Designing a nanobody against a PTS EIIB domain

The target is the PTS EIIB type-1 domain-containing protein of Ligilactobacillus salivarius: MGKYTNLAKDIVTNVGGKENIISLKHCITRLRFKLKDESIANDDILNNMDGVVTVMKAGGQYQVVIGNHVTQVFDEVNQVLVTNGRNPPYFSEGI

The starting nanobody, numbered sequentially along its chain, is: QVQLQESGGGVVGPGGSLRLACAFSGRIDEDYVMAWFRQTPGEERDFVAAISLKNGKTSYGDFVEGRFTITRDNAKNTVNLQMNFLKPEDTADYYCAAEDLRDLSDDFDYWGQGTQVTVSS

Predicted structure:
């Protein structure tokens, strides 16, 4: 279990679950989700999570600001989405 | 546009304390995240701390281990980094940075010029 596994699980739940996630990428500090329906995401819960600085909707992306550990959290989110699942893996854009 | 200027760097012995300040000017609002990074020559920048201007929530790099505190002073348009229990490994150039969360670029939008912190044994 990785250092950010619980955070990653909580993020996935509160963006509306694996079924609501179209794609995920990241930048230096931010996870950048494309969601089927942004209204399902729970902004208040995400904003109050330990390990989440804030959330922001912009440019068709639901952004979850993590900080410099974003790459590690991104990897753990992908693992949550694919671990023991029957669904295809989720990848960063362009893979 | 946005300008950032760091101050407060200097030389201190191990276990000592310093307080860095980042004065910012221009149009900065609640949709910004302010951060501190540090860099030693020949290495990549390390994330030190960030603070959301919307809600005051913070994030710290793992090496901070509770020793540093980022705060903001809205009246003075500053973001401060209180550094306690300094170690020689904390020796670096410290940079203030700002990112506009409405901007979808992959990097921070604005950077200061840096302030040197030296922790000598």
């Amino acid at each position: 279990m990785g250092k950010y596994t619980n955070l990653a699980k909580d993020i996935v739940t509160n963006v509306g679950g694996k079924e609501n996630i179209i794609s995920l990428k990241h930048c230096i500090t931010r996870l950048r989700f494309k969601l089927k329906d942004e209204s399902i995401a729970n902004d208040d819960i995400l904003n109050n999570m330990d390990g989440v600085v804030t959330v922001m909707k912009a440019g068709g992306q639901y952004q979850v600001v993590i900080g410099n550990h974003v790459t590690q959290v991104f990897d753990e989110v992908n693992q949550v989405l694919v671990t023991n699942g029957r669904n295809p893996p989720y990848f960063s854009e362009g893979i | 546009q946005v300008q950032l200027q760091e101050s407060g760097g200097g030389v201190v012995g191990p276990g000592g304390s310093l307080r860095l300040a980042c004065a910012f000017s221009g149009r900065i609002d609640e949709d910004y995240v302010m951060a501190w990074f540090r860099q030693t020559p020949g290495e990549e920048r390390d994330f030190v701390a960030a603070i959301s201007l919307k809600n005051g929530k913070t994030s710290y790099g793992d090496f901070v281990e509770g020793r540093f505190t980022i705060t903001r002073d809205n009246a003075k348009n500053t973001v401060n980094l209180q550094m306690n229990f300094l170690k020689p490994e904390d020796t670096a150039d410290y940079y203030c940075a700002a990112e506009d969360l409405r901007d979808l670029s992959d990097d921070f939008d604005y950077w200061g010029q840096g302030t040197q912190v030296t922790v000598s044994s």

All structures and outcomes here are a model's predictions, plausible but untested by experiment.

What happens when the nanobody takes L104G and S105G in its CDR3 loop? Predicted binding is much weaker. In the parent sequence, Leu104 rests on target Gly59, and the backbones at 104 and 105 together hydrogen-bond to target Arg30 and Arg32. The model cannot place the mutant reliably. Two adjacent glycines may leave the loop too flexible.

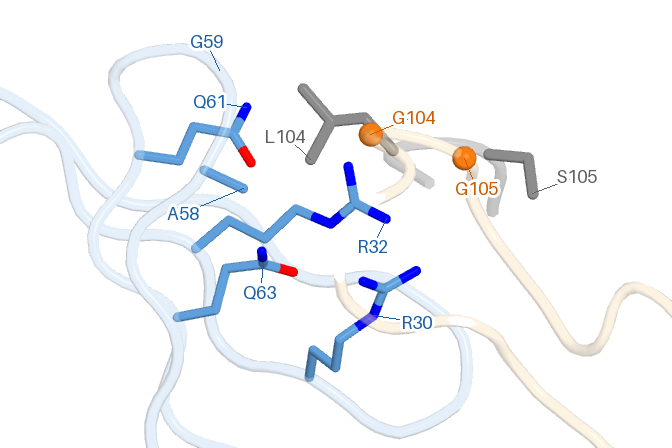
L104G and S105G overlaid on the parent's pose near target Arg30, Arg32 and Gly59, with old side chains gray, new ones orange and target residues blue. Each close-up shows one of several predicted models, with close polar atoms joined by dashes; only those that persist from model to model count as bonds in the text.

How do L101F and D106L fare? They are predicted to weaken binding greatly. The nanobody's Leu101 lies against target Arg30, Met56 and Val65, with backbone hydrogen bonds to Arg30 and Gln63, while its Asp106 touches target Cys27. No dependable pose emerges, so a poorly fitting ring and a lost negative charge both remain possibilities.

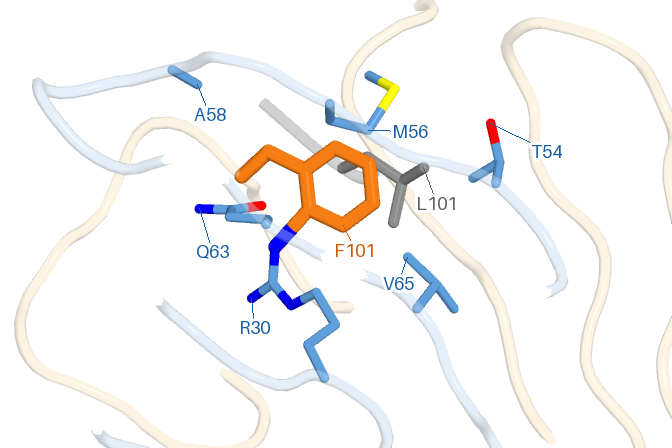
L101F among target Arg30, Met56 and Val65.

What about S59Q in CDR2, together with D106W? This mutant is predicted to bind more weakly. The parent's Ser59 hydrogen-bonds to the backbone of target Ile66. Glutamine may be too long for that role, or tryptophan too bulky near target Cys27, but the new contacts are uncertain.

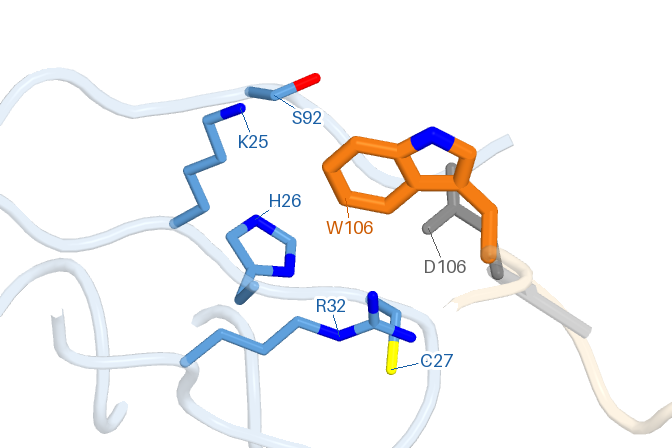
D106W near target His26, Cys27 and Arg32.

Does pairing K57F with S105D change anything? By the model, the nanobody becomes less likely to bind. Its Lys57, in CDR2, hydrogen-bonds to the target backbone at Asn47, Met49 and Val52 and leans on Val53. Phenylalanine cannot donate those bonds, a plausible cost, though the mutant has no settled position and S105D could contribute.

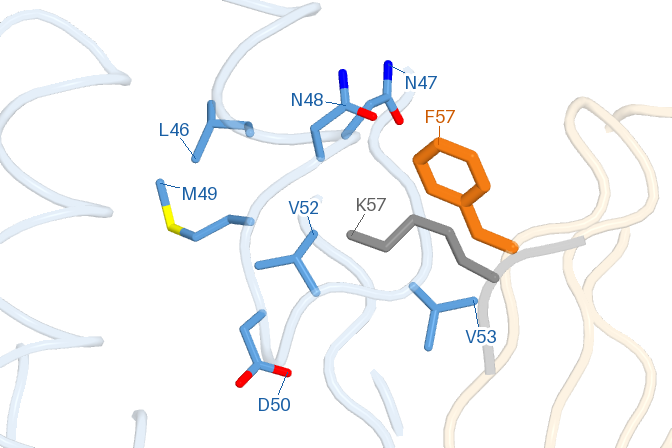
K57F beside target Asn47, Met49, Val52 and Val53.

Where do E99D and S105G lead? Predicted binding is stronger, and both CDR3 mutations enter the parent sequence. The shorter Asp99 keeps Glu99's salt bridge to target Arg30 but gives up its hydrogen bond to target Thr29. Gly105 retains the backbone bond to target Arg32 and loses the one to Arg30. These losses do not explain the gain, but glycine at 105 is evidently acceptable in this setting.

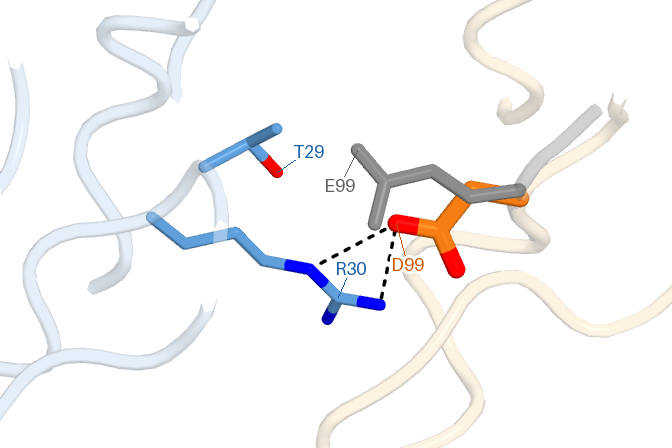
E99D next to target Thr29 and Arg30.

How does this parent respond to S59N and R102E? It is predicted to bind far more weakly. These mutations replace the serine that bonds to target Ile66 and the CDR3 arginine that lies against target Met56. Asparagine shifts the hydrogen-bond geometry, and glutamate offers methionine less surface. Without a trustworthy pose, either could be responsible.

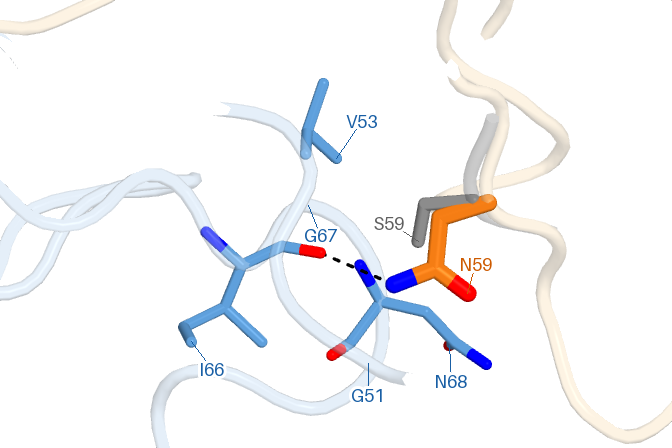
S59N near target Ile66, Gly67 and Asn68.

What if K57L accompanies D106W? Predicted binding is much weaker, with no clear docking arrangement. Leucine lacks the amino group that lets nanobody Lys57 engage the target's backbone carbonyls. Tryptophan again displaces Asp106, which in this parent touches target Ile95, so the two effects cannot be separated.

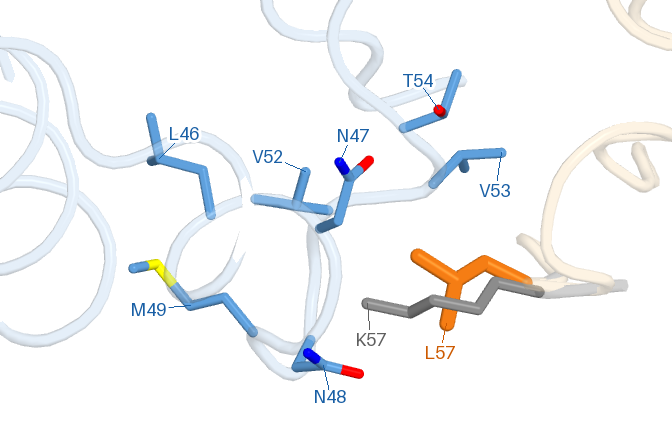
K57L overlaid on the parent's pose beside target Asn47, Met49 and Val52.

What comes of D99E with F108Y? The pair is predicted to weaken binding sharply. The parent's Asp99 pairs with target Arg30, and its Phe108, also in CDR3, sits against target Ile28 and Thr29. A longer acid or an added hydroxyl might fit this patch poorly, but the mutant's placement is too doubtful to tell.

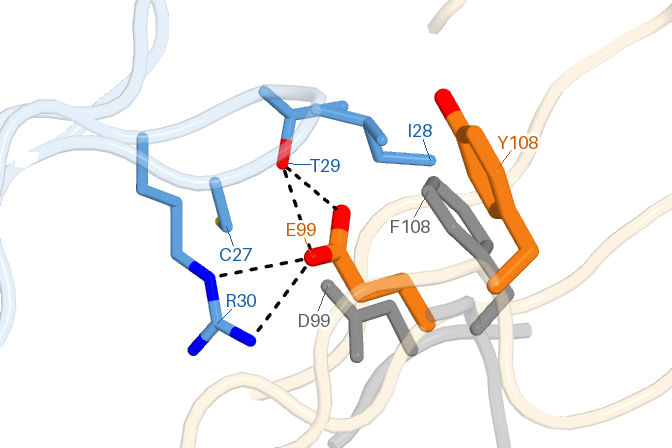
D99E and F108Y by target Ile28, Thr29 and Arg30.

And the neighboring mutations D100E and L101F? The model makes this nanobody far less likely to bind and finds no convincing pose. Its Asp100 only grazes target Arg30 in the parent, whereas Leu101 is closely engaged with target Arg30, Met56 and Val65. That makes L101F the likelier cause, though this round does not isolate it.

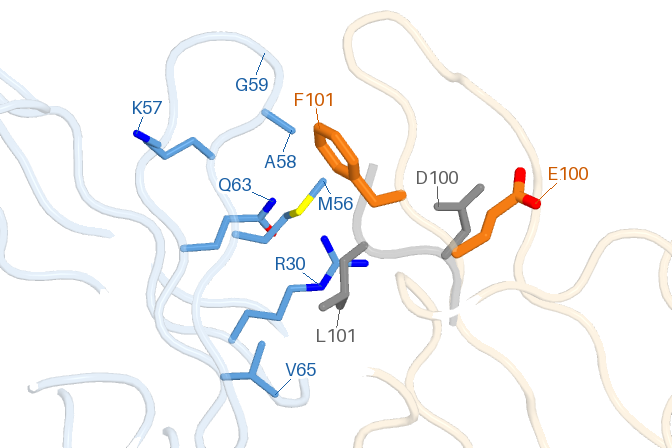
D100E and L101F overlaid on the parent's pose near target Arg30, Met56 and Val65.

What do two lysines, D31K and R102K, do? Predicted binding is far weaker. The nanobody's Asp31, in CDR1, and Arg102 both contact target Met56 in the parent. The mutant's contacts are unresolved, but reversing the charge at 31 could bring two positive side chains uncomfortably close.

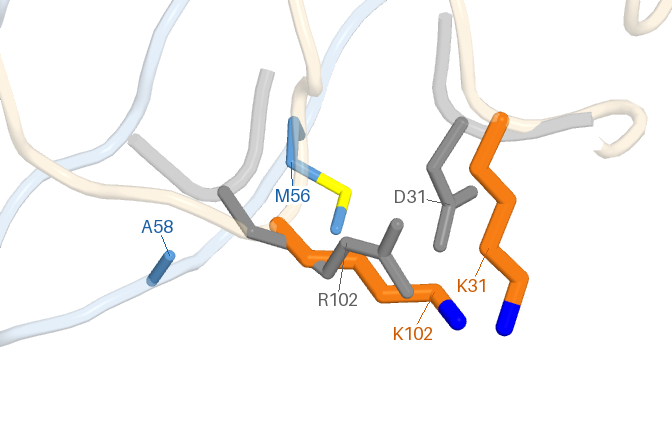
D31K and R102K near target Met56 and Ala58.

How about V33L in CDR1 with D109A in CDR3? The modelled interface improves greatly, and both mutations are carried forward. Val33 scarcely reaches target Thr54 and Val65, while the longer Leu33 settles against target Thr29 and Val65, probably filling spare space. Position 109 has no lasting target contact before or after, so any effect there is likely indirect.

Elsewhere, nanobody Ser59 gains a hydrogen bond to the backbone of target Asn68, and nanobody Asp107 gains one to the backbone of target Ile28 along with packing against Cys27. The nanobody's Ser52 loses touch with target Thr54.

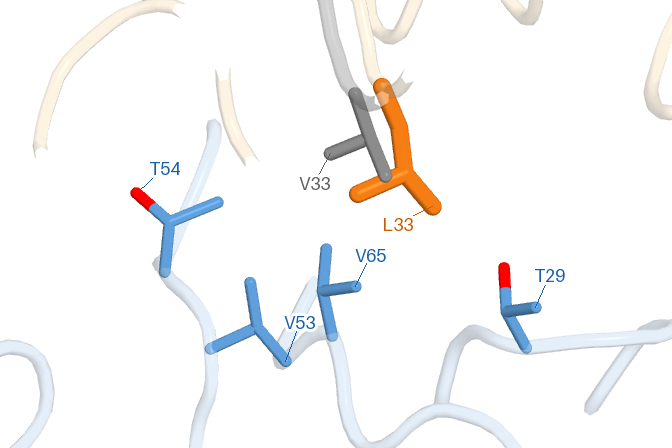
V33L among target Thr29, Thr54 and Val65.

What follows from restoring two starting residues with L33V and D99E? The modelled interface deteriorates markedly. Val33 merely brushes target Val65, and the bond from nanobody Ser59 to target Asn68 disappears. Glu99 keeps the salt bridge to target Arg30 and regains its bond to Thr29, yet that is not enough. Lost leucine packing is a reasonable explanation, although the longer acid may matter too.

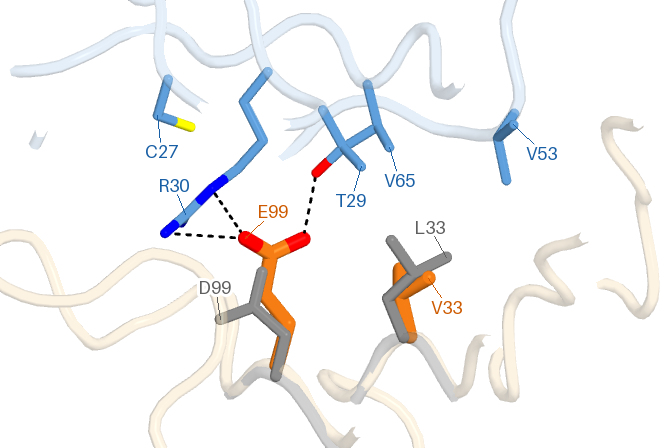
L33V and D99E near target Thr29, Arg30 and Val65.

What is the effect of L104I and G105L? The nanobody is predicted to bind more tightly and becomes the new parent sequence. Ile104 keeps leucine's packing against target Ala58, Gly59 and Gln61 and its backbone bond to Arg32, and adds a backbone bond to Gln61. Leu105 loses glycine's bond to target Arg32 and hardly contacts it.

Nearby, the backbone of nanobody Asp103 now bonds to target Arg32, and that of Asp106 to both Arg30 and Arg32. The nanobody's Asp107 loses its salt bridges to those arginines, and its Ser59 releases target Ile66. The branched isoleucine and the removal of a glycine may steady a loop shape that presents its backbone well.

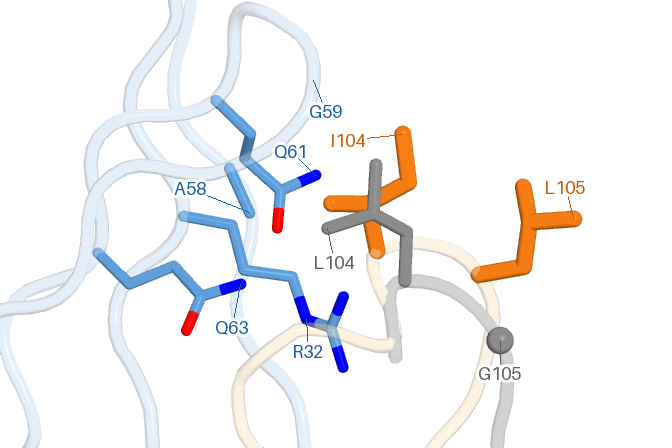
L104I and G105L beside target Arg32, Ala58, Gly59 and Gln61.

How does the loop take L101F with I104M? Predicted binding is much weaker. Phe101 still covers leucine's patch but loses the backbone bond to target Arg30. Met104 loses its backbone bonds to target Arg32 and Gln61 and its contact with Ala58. The nanobody's Leu33 and Arg102 also slip off target Thr29 and Met56, respectively, suggesting that the new shapes disturb the wider fit.

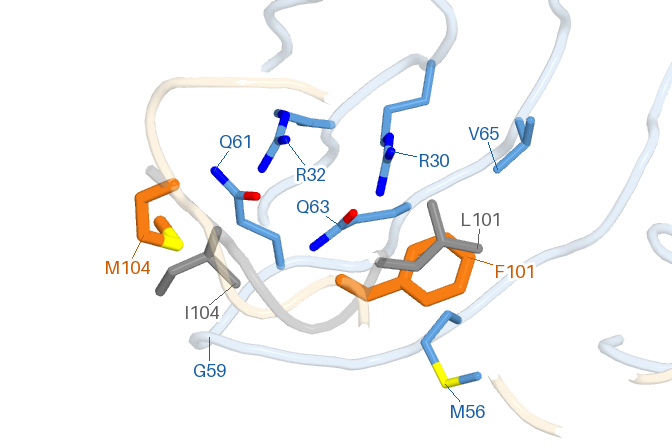
L101F and I104M near target Arg30, Arg32, Met56 and Gln61.

What about smaller residues at the same positions, L101V and I104T? These are also predicted to weaken binding greatly, and the model cannot settle on a complex. Valine may fall short of target Met56 and Val65, while threonine offers less nonpolar surface to target Ala58 and Gly59.

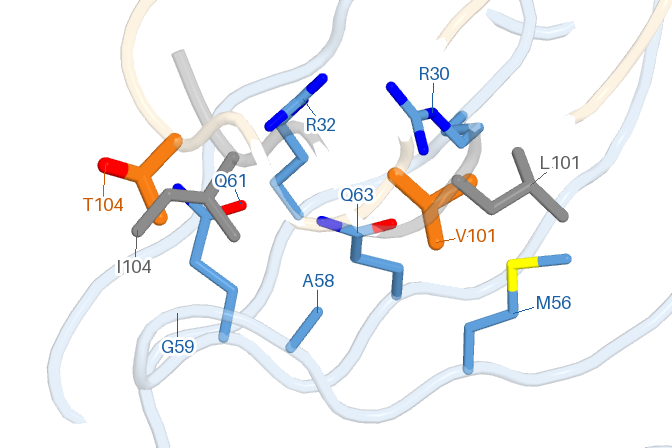
L101V and I104T near target Met56, Ala58, Gly59 and Gln61.

What happens with D99N and L105F? The mutant is predicted to bind more weakly. Neutral Asn99 loses the salt bridge to target Arg30, and Phe105, like leucine, only skims target Arg32. Backbone bonds from nanobody Asp103 to target Arg32 and from nanobody Ile104 to target Gln61 also go. The nanobody's Asp107 regains a salt bridge to Arg30, apparently without making up the difference.

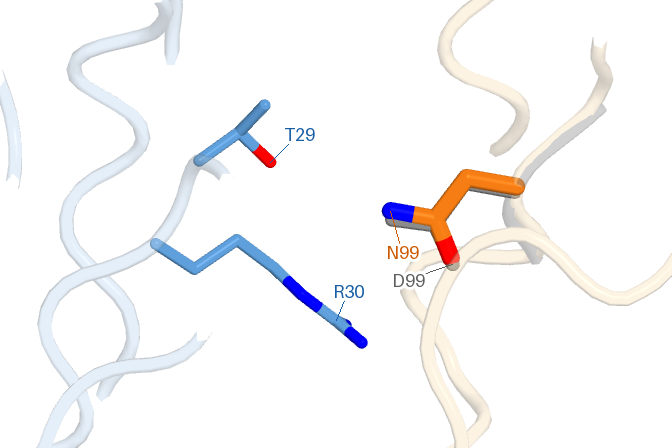
D99N beside target Thr29 and Arg30.

The best design carries V33L, E99D, L104I, S105L and D109A, and is predicted to bind much more tightly than the starting nanobody, with a confidently modelled interface: QVQLQESGGGVVGPGGSLRLACAFSGRIDEDYLMAWFRQTPGEERDFVAAISLKNGKTSYGDFVEGRFTITRDNAKNTVNLQMNFLKPEDTADYYCAADDLRDILDDFAYWGQGTQVTVSS

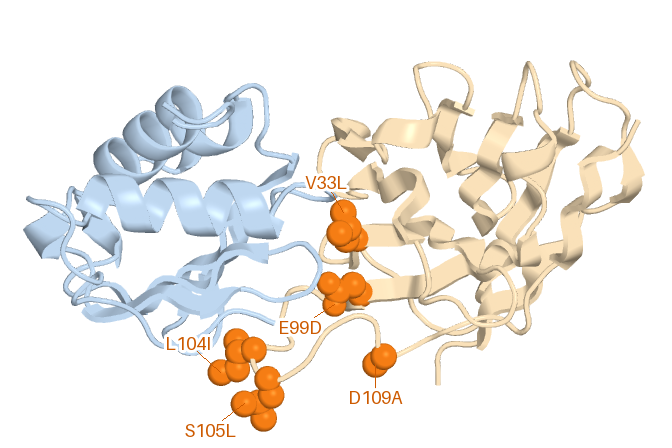
The final complex, with the target pale blue, the nanobody pale orange and side chains that differ from the start as orange spheres.

The predictions favor a binder whose CDR3 engages target Arg30 and Arg32, using a short acid at 99 for a salt bridge and the backbone at 101, 103, 104 and 106 for hydrogen bonds. Around them, medium-sized aliphatic side chains do best: Leu101 on target Met56 and Val65, Leu33 on target Thr29 and Val65, and Ile104 on target Ala58, Gly59 and Gln61. The binder's Asp107 and Phe108 cover the target loop from Cys27 to Thr29, while its Asp31 and Arg102 meet target Met56. In CDR2, the target's backbone appears to suit a lysine donor at 57 and a small serine at 59.

The model disfavors designs with phenylalanine or valine at 101, hydrophobic residues at 57 or 106, amides at 59 or 99, lysines at both 31 and 102, or glycines at both 104 and 105. Because every round changes two residues, these preferences are inferences, firmest where the same pattern recurs with different partners.